# Notebook: a two-helix minibinder on a YCII-related domain

The target is a YCII-related domain-containing protein from the Terrabacteria group. Every structure and outcome here is computed, not measured: the changes in binding come from how a structure prediction model judges each variant's interface.

Target sequence: MAKYAFLFIDDGVDYQGAPTPEQQKVYADIFKWFETNGGRIVDGGAELQPTRTATTIRHPNGKATVMDGPFIEAKESVGGYTIFELPDREAAIALAKTWPGHAVEVRSLVEQRDDQNVPADLARR

Starting binder: MSAFQRIAREALERMEAAMREVQERAERGEMDPESEREAHRRFRHMFFEFLREMEEERRREERR

The predicted pose of the binder on its target:
Amino acid sequence: MAKYAFLFIDDGVDYQGAPTPEQQKVYADIFKWFETNGGRIVDGGAELQPTRTATTIRHPNGKATVMDGPFIEAKESVGGYTIFELPDREAAIALAKTWPGHAVEVRSLVEQRDDQNVPADLARR
Amino acid sequence: MSAFQRIAREALERMEAAMREVQERAERGEMDPESEREAHRRFRHMFFEFLREMEEERRREERR
């Protein structure tokens, strides 16, 4: 078992009008997708504010520069995330292929080790 | 019905009711472009609220 971040990607489209039947179906399909897979969620994640609210700090030559906006200008952006626990990368990709929304990026989390709380041998260093 | 299934069902019902309300307002000519964009942002907020409920239930099960 390993943990995978599912990064939900917004398409950058400024939708107008009331939700169409097609849009309503996508929302319903997304809720159903989570109904089916909700037992695998280990972190429900968070929603991010739009990229227009972002601030990017860089350290060229060791000096901080501050710029309004996201680190890269793109139409698509991460709007939120959820962490799943799944057997392996193949299972994560298979699950992501069933995502009914616009797009999702799947990335494994760096594996946590619990030995930092116990190791007498690290104390001898 | 599992707790996860109940949470998802209730969240979908809330979302469907919110979408119906927006549609009825639009049919009455009561929606301007800013209100329409806000409605779509609100649907996304409701979705992430639902995800927090799912996580909370998972954590509750882990404590058992």
């Amino acid at each position: 078992m390993a943990k995978y971040a599912f990064l939900f990607i917004d398409d950058g489209v400024d939708y107008q009008g009331a939700p169409t039947p097609e849009q309503q179906k996508v929302y319903a399909d997304i809720f159903k997708w989570f109904e089916t897979n909700g037992g695998r969620i280990v972190d429900g994640g968070a929603e991010l504010q739009p990229t227009r609210t972002a601030t990017t700090i860089r350290h060229p030559n060791g000096k901080a520069t501050v710029m309004d906006g996201p680190f890269i200008e793109a139409k698509e952006s991460v709007g939120g995330y959820t962490i799943f626990e799944l057997p392996d990368r193949e299972a994560a990709i298979a699950l992501a292929k069933t995502w009914p929304g616009h797009a999702v990026e799947v990335r494994s989390l760096v594996e946590q080790r619990d030995d930092q709380n116990v190791p007498a041998d690290l104390a001898r260093r | 019905m599992s707790a996860f299934q109940r949470i998802a069902r209730e969240a979908l019902e809330r979302m469907e009711a919110a979408m119906r309300e927006v549609q009825e307002r639009a049919e009455r000519g009561e929606m301007d472009p800013e209100s329409e964009r806000e409605a779509h942002r609100r649907f996304r907020h409701m979705f992430f609220e639902f995800l927090r409920e799912m996580e909370e239930e998972r954590r509750r099960e882990e404590r058992r």

The site poses a mixed chemical problem. One target helix offers a greasy, partly aromatic face (Y27, A28, I30, F31, F34) with acidic E35 beside it. Around it lie loops rich in glycine, the strand residues F8, G80 and Y81, and more acids: D10, D14, D43, E47 and E85. A binder has to cover the greasy face while giving its polar side chains sensible partners at the rim. The starting binder, 64 residues long, does this with two helices. Each round below tests swaps on the best design so far, called the reference.

## Round 1: E55→A

If you make E55→A in this binder, predicted binding to the target stays about where it was, so the reference keeps E55. Binder E55 sits late in helix 2. It hydrogen-bonds to the backbone of target G44, but its negative charge also lies close to target D43. A55 gives up the hydrogen bond and rests against D43 instead. Losing a good contact and an awkward like charge together may roughly cancel.

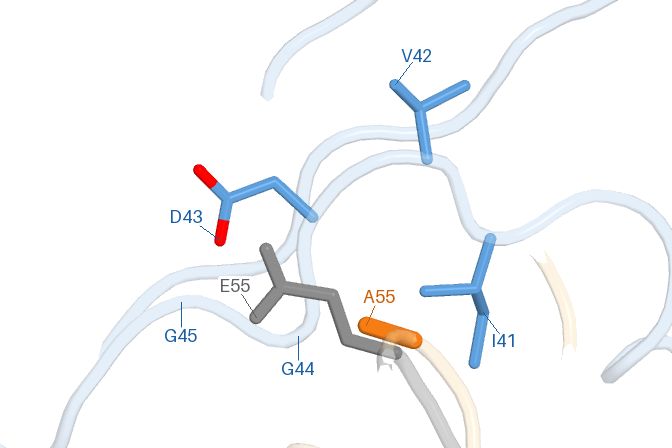
E55→A beside target residues I41 to G45; the old side chain is gray, the new one orange and the target's residues blue. Here and below, any dashes link polar atoms that lie close in one sampled model; the discussion ignores those that don't recur across predictions.

## Round 2: E55→R

Computed for E55→R: weaker binding to the target. The reference stands. On charge alone, arginine looks attractive beside target D43, since it replaces a repulsion with a possible attraction. The model, however, does not settle on a reliable placement for this variant, so there are no contacts to explain the drop.

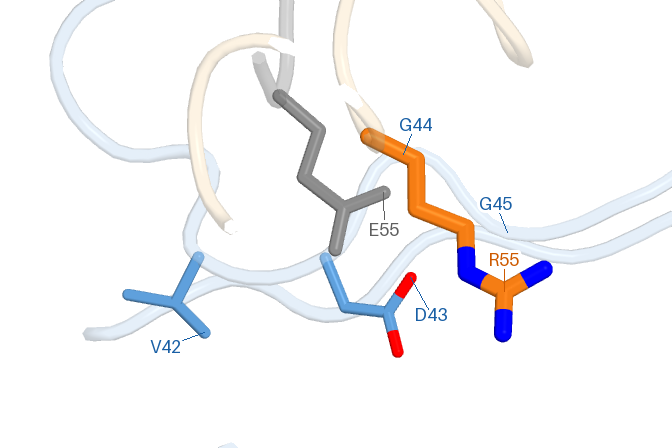
E55→R near target residues V42, D43, G44 and G45.

## Round 3: M19→R + Q23→H + R37→K + R44→M

With M19→R, Q23→H, R37→K and R44→M in place, the binder is predicted to underperform the reference, which is kept. In the reference, M19 lies against target Q24 and Y27, Q23 hydrogen-bonds to Q24, R37 pairs with D14, and R44 forms salt bridges with D10 and E47. The variant has no dependable modelled placement. One plausible cost is methionine's lack of charge at position 44, between two target acids, but the four swaps cannot be separated.

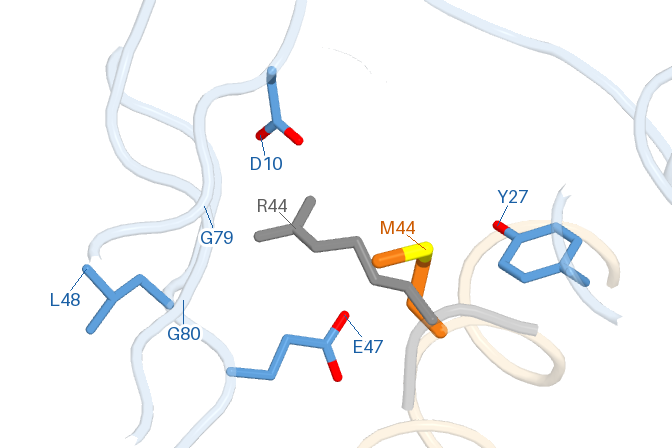
R44→M near target residues D10, Y27, E47, L48, G79 and G80.

## Round 4: M19→F + F48→W

For the M19→F + F48→W variant, predicted affinity for the target rises relative to the reference, and both swaps carry forward. F19, in helix 1, now reaches target P19, T20 and P21 while keeping Q24. W48, in helix 2, holds the old contacts with A46, E47 and G80 and adds F8 and Y81. The larger aromatic side chains probably cover more of the target's surface, though the pair was tested only together.

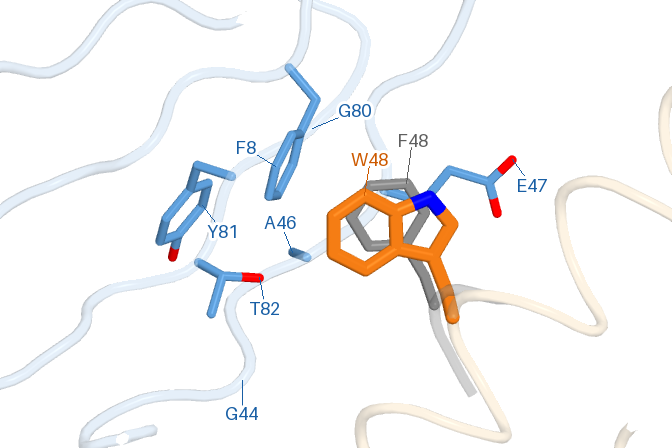
F48→W among target residues F8, G44, A46, E47, G80, Y81 and T82.

## Round 5: F43→V

As a variant of the reference, F43→V is predicted to be a weaker binder of the target, so F43 stays. This helix 2 phenylalanine packs against target P19 and Y27. V43 keeps Y27 but loses P19, and neighbouring binder A39 loses P19 too. Valine is smaller and not aromatic, so it likely leaves part of this patch uncovered.

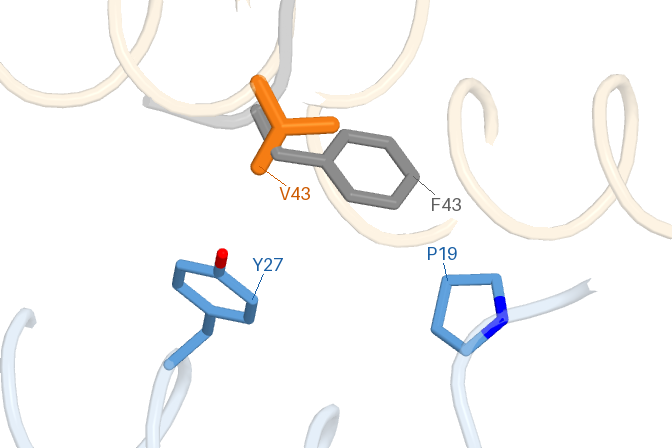
F43→V beside target residues P19 and Y27.

## Round 6: A11→Y + E16→M + R44→N

What is modeled here is A11→Y + E16→M + R44→N, and it appears to impair binding to the target. None of the three is kept. Y11 still packs on target F31, and M16 makes only a marginal contact, with A28. The clearest change is at position 44, where asparagine loses the salt bridges to D10 and E47. Asparagine carries no charge to replace them, a likely but unisolated cost.

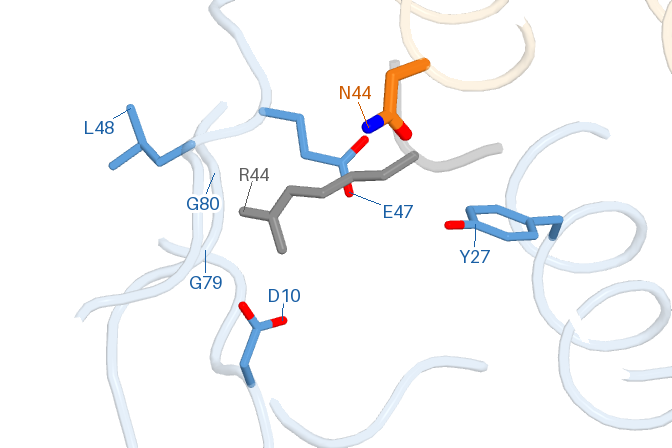
R44→N near target residues D10, Y27, E47, L48, G79 and G80.

## Round 7: Q5→H + H40→Y + R44→L + M46→F

If you make Q5→H, H40→Y, R44→L and M46→F in this binder, predicted binding to the target goes down by a large margin. The reference is unchanged. It has H40 against target Y15 and P19, with a hydrogen bond to the backbone of G17, and R44 bridging D10 and E47. The model finds no trustworthy placement for the variant, so the contacts cannot say which swap does the harm.

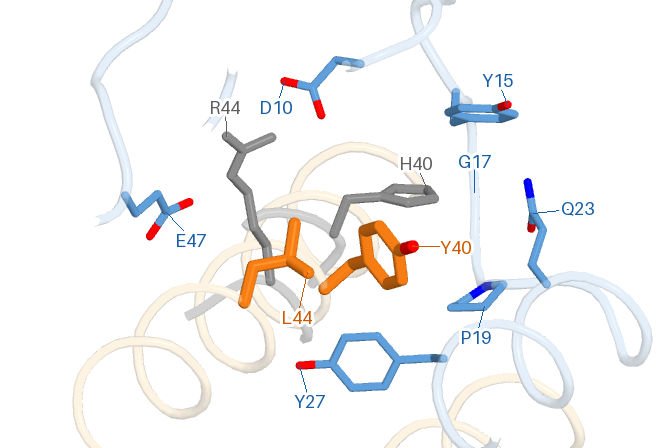
H40→Y and R44→L near target residues D10, Y15, G17, P19, Q23, Y27 and E47.

## Round 8: H40→R + R44→H + W48→R + L51→I

Computed for H40→R + R44→H + W48→R + L51→I: weaker binding to the target, and the reference holds. The binder shifts on the surface. R40 gains contacts with target G17, A18 and Q23, and binder R9 now pairs with E35. Against that, H44 has no lasting contact, and R48 touches only E47 where W48 had covered F8, A46, G80 and Y81 as well. Losing that aromatic cover probably matters, but the swaps are not separated.

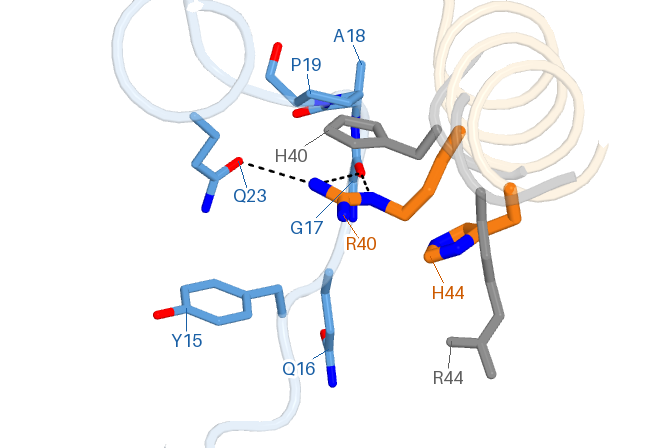
H40→R and R44→H near target residues Y15 to P19 and Q23, with the old binder laid onto the new pose.

## Round 9: E16→A + V22→I + L51→R

With E16→A, V22→I and L51→R in place, the binder is predicted to underperform the reference, so all three are dropped. R51 finds polar partners: it hydrogen-bonds to T82 and to the backbone of target G44, A46 and Y81. It also abandons F34, which L51 had covered, and I22 loses P19. A charged side chain is a poor substitute for greasy cover on F34, which may outweigh the new hydrogen bonds.

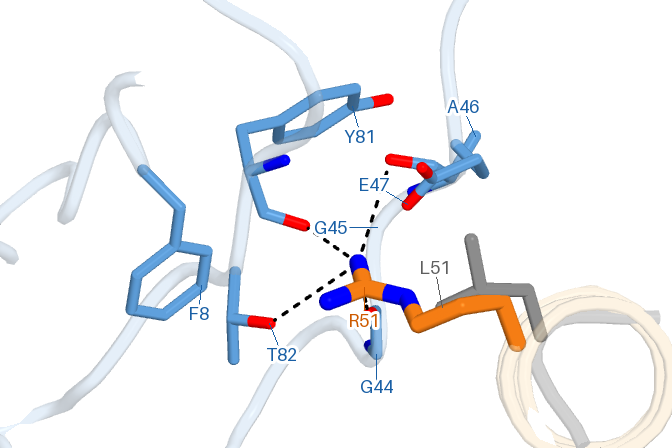
L51→R near target residues F8, G44 to E47, Y81 and T82, with the old binder laid onto the new pose.

## Round 10: L51→I

For the L51→I variant, predicted affinity for the target rises by a large margin relative to the reference, and I51 carries forward. It keeps the contact with target F34 and adds G44. Elsewhere, binder R58 gains a hydrogen bond to the backbone of G39, while A11 loses F31. Leucine and isoleucine match in size and polarity, so the difference probably lies in shape. These modest contact changes do not fully explain so large a gain.

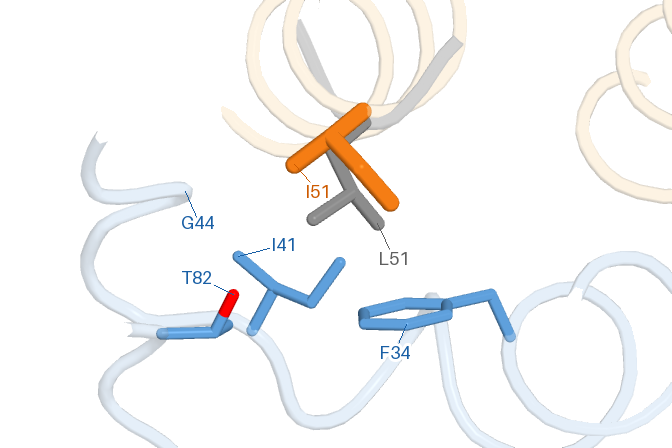
L51→I near target residues F34, I41, G44 and T82.

## Round 11: M15→L

As a variant of the reference, M15→L is predicted to be a weaker binder of the target, and M15 stays. The local contacts would not suggest it: L15 keeps target Y27 and F31 and adds A28. Farther off, binder F19 loses P19 and Q23, and F47 loses Y27. Those losses may contribute, but the contacts leave the result largely unexplained.

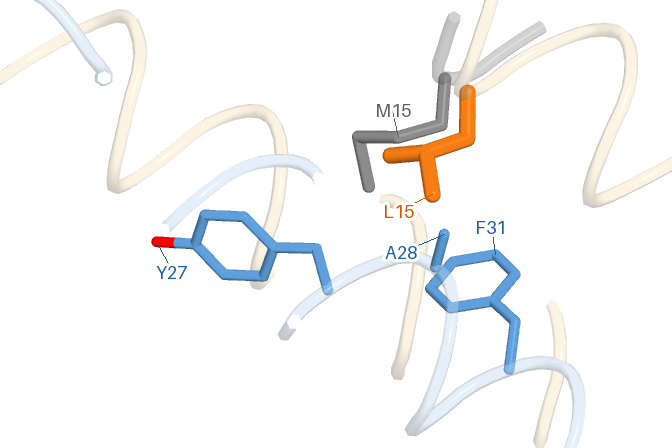
M15→L on target residues Y27, A28 and F31.

## Round 12: F43→V + R44→L + F47→L + M54→L

What is modeled here is F43→V + R44→L + F47→L + M54→L, and it appears to enhance binding to the target. All four carry forward. V43 again keeps only Y27. L44 gives up the salt bridge with E47 but packs on Y27 and E47. L47 holds I30, F31 and F34, and L54 settles firmly on F34, G38 and I41. More greasy surface against a greasy face is a reasonable explanation for the set, with no single swap credited.

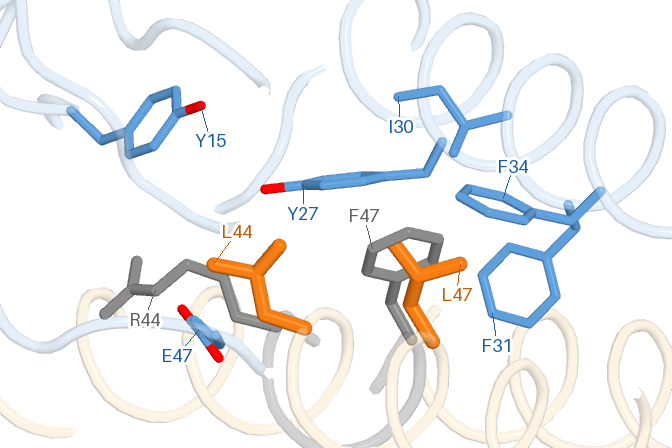
F47→L and R44→L near target residues Y15, Y27, I30, F31, F34 and E47.

## Round 13: E36→Q

If you make E36→Q in this binder, predicted binding to the target stays about level, and the reference keeps E36. At the start of helix 2, Q36 packs on target G17 and A18 just as E36 did. The two side chains are close in size, and neither residue it touches is charged, so losing the negative charge probably matters little.

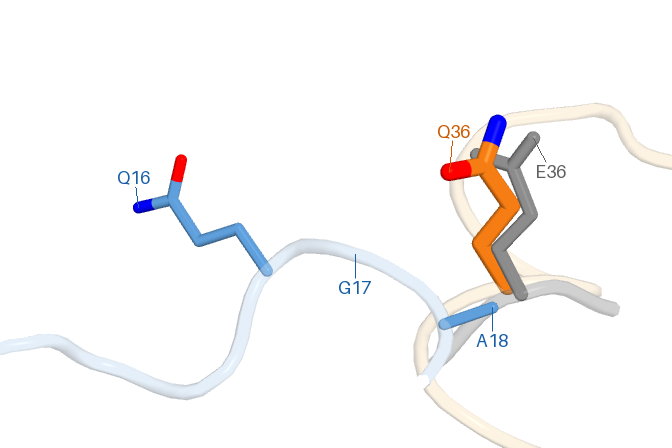
E36→Q beside target residues Q16, G17 and A18.

## Round 14: A8→V + E36→Q

Computed for A8→V + E36→Q: much weaker binding to the target. Neither swap is kept. E36→Q alone was close to neutral on this same reference, so the drop points to A8→V. V8 still packs on target E35, but binder F50 loses E35, and both F4 and R58 lose contacts with G39. Valine's extra bulk may disturb a close fit here.

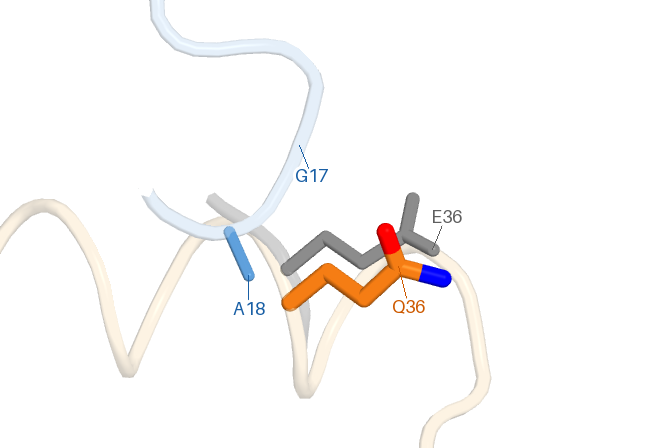
E36→Q beside target residues G17 and A18.

## Round 15: A8→Q + L44→V + L47→K + R58→E

With A8→Q, L44→V, L47→K and R58→E in place, the binder is predicted to fall far short of the reference, which remains. Q8 keeps target E35, K47 still lies along I30, F31 and F34, and V44 keeps Y27 but not E47. R58 had paired with E85 and hydrogen-bonded to the backbone of G39 and I41; E58 loses all of that. Placing a negative charge where one paired with E85 is probably unfavorable, though the blame cannot be divided.

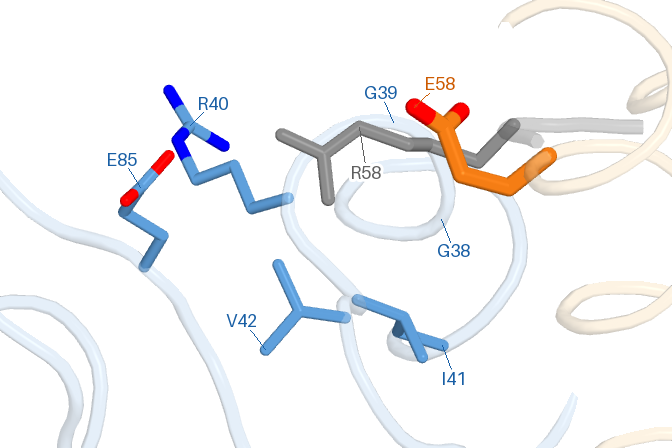
R58→E near target residues G38 to V42 and E85.

## Round 16: F4→R + M15→L + E36→Q

For the F4→R + M15→L + E36→Q variant, predicted affinity for the target rises relative to the reference, and all three swaps are adopted. R4, near the start of helix 1, packs on target E35 and G38 and hydrogen-bonds to the backbone of E35. L15 keeps Y27, A28 and F31, while Q36 adds a hydrogen bond to the backbone of A18. A positive charge beside acidic E35 plausibly helps, but the swaps came together.

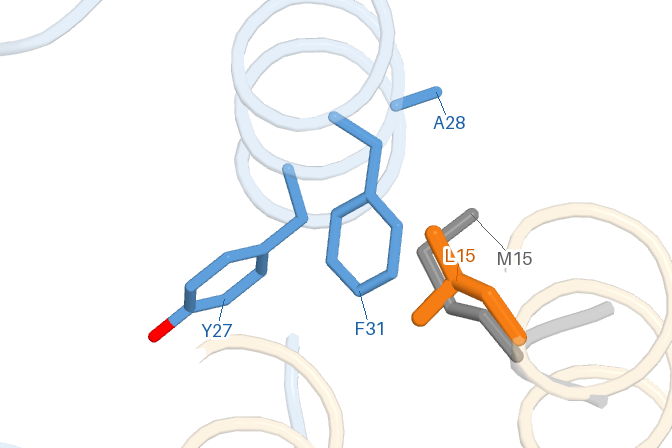
M15→L on target residues Y27, A28 and F31.

## The best design, and what this target wants

The last reference is the overall best, predicted to be far stronger than the starting binder.

Final binder: MSARQRIAREALERLEAAFREVQERAERGEMDPESQREAHRRVLHMLWEFIRELEEERRREERR

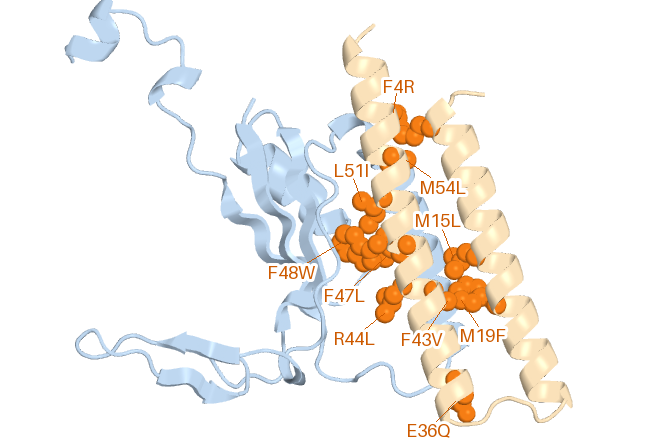
The whole final complex, target pale blue and binder pale orange, with side chains that differ from the start shown as orange spheres.

The predictions favor greasy side chains over the target's helix. Binder positions 15, 47, 51 and 54 cover Y27, F31, F34 and their neighbours. Position 51 gives the clearest lesson: isoleucine alone brings a large predicted gain, while the set containing arginine there loses ground. Aromatic side chains at 19 and 48 suit the proline-bearing loop and the F8/Y81 patch, though they were tested as a pair.

Some positions depend on their surroundings. Valine at 43 loses alone but sits in a winning set, and so does leucine at 15. Position 44 fares poorly in several mixed sets, yet leucine there belongs to a successful one.

At the rim, the predictions favor keeping arginine at 58, near E85 and the backbone of G39 and I41, and allow arginine at 4 beside E35. Position 36 tolerates either glutamate or glutamine. At 55, glutamate and alanine rank alike and arginine ranks lower, so a nearby acid does not guarantee that a positive charge will help. What to avoid, as far as these rounds show, is bulk at position 8, where alanine fits against E35, and charge where the target's surface is greasy.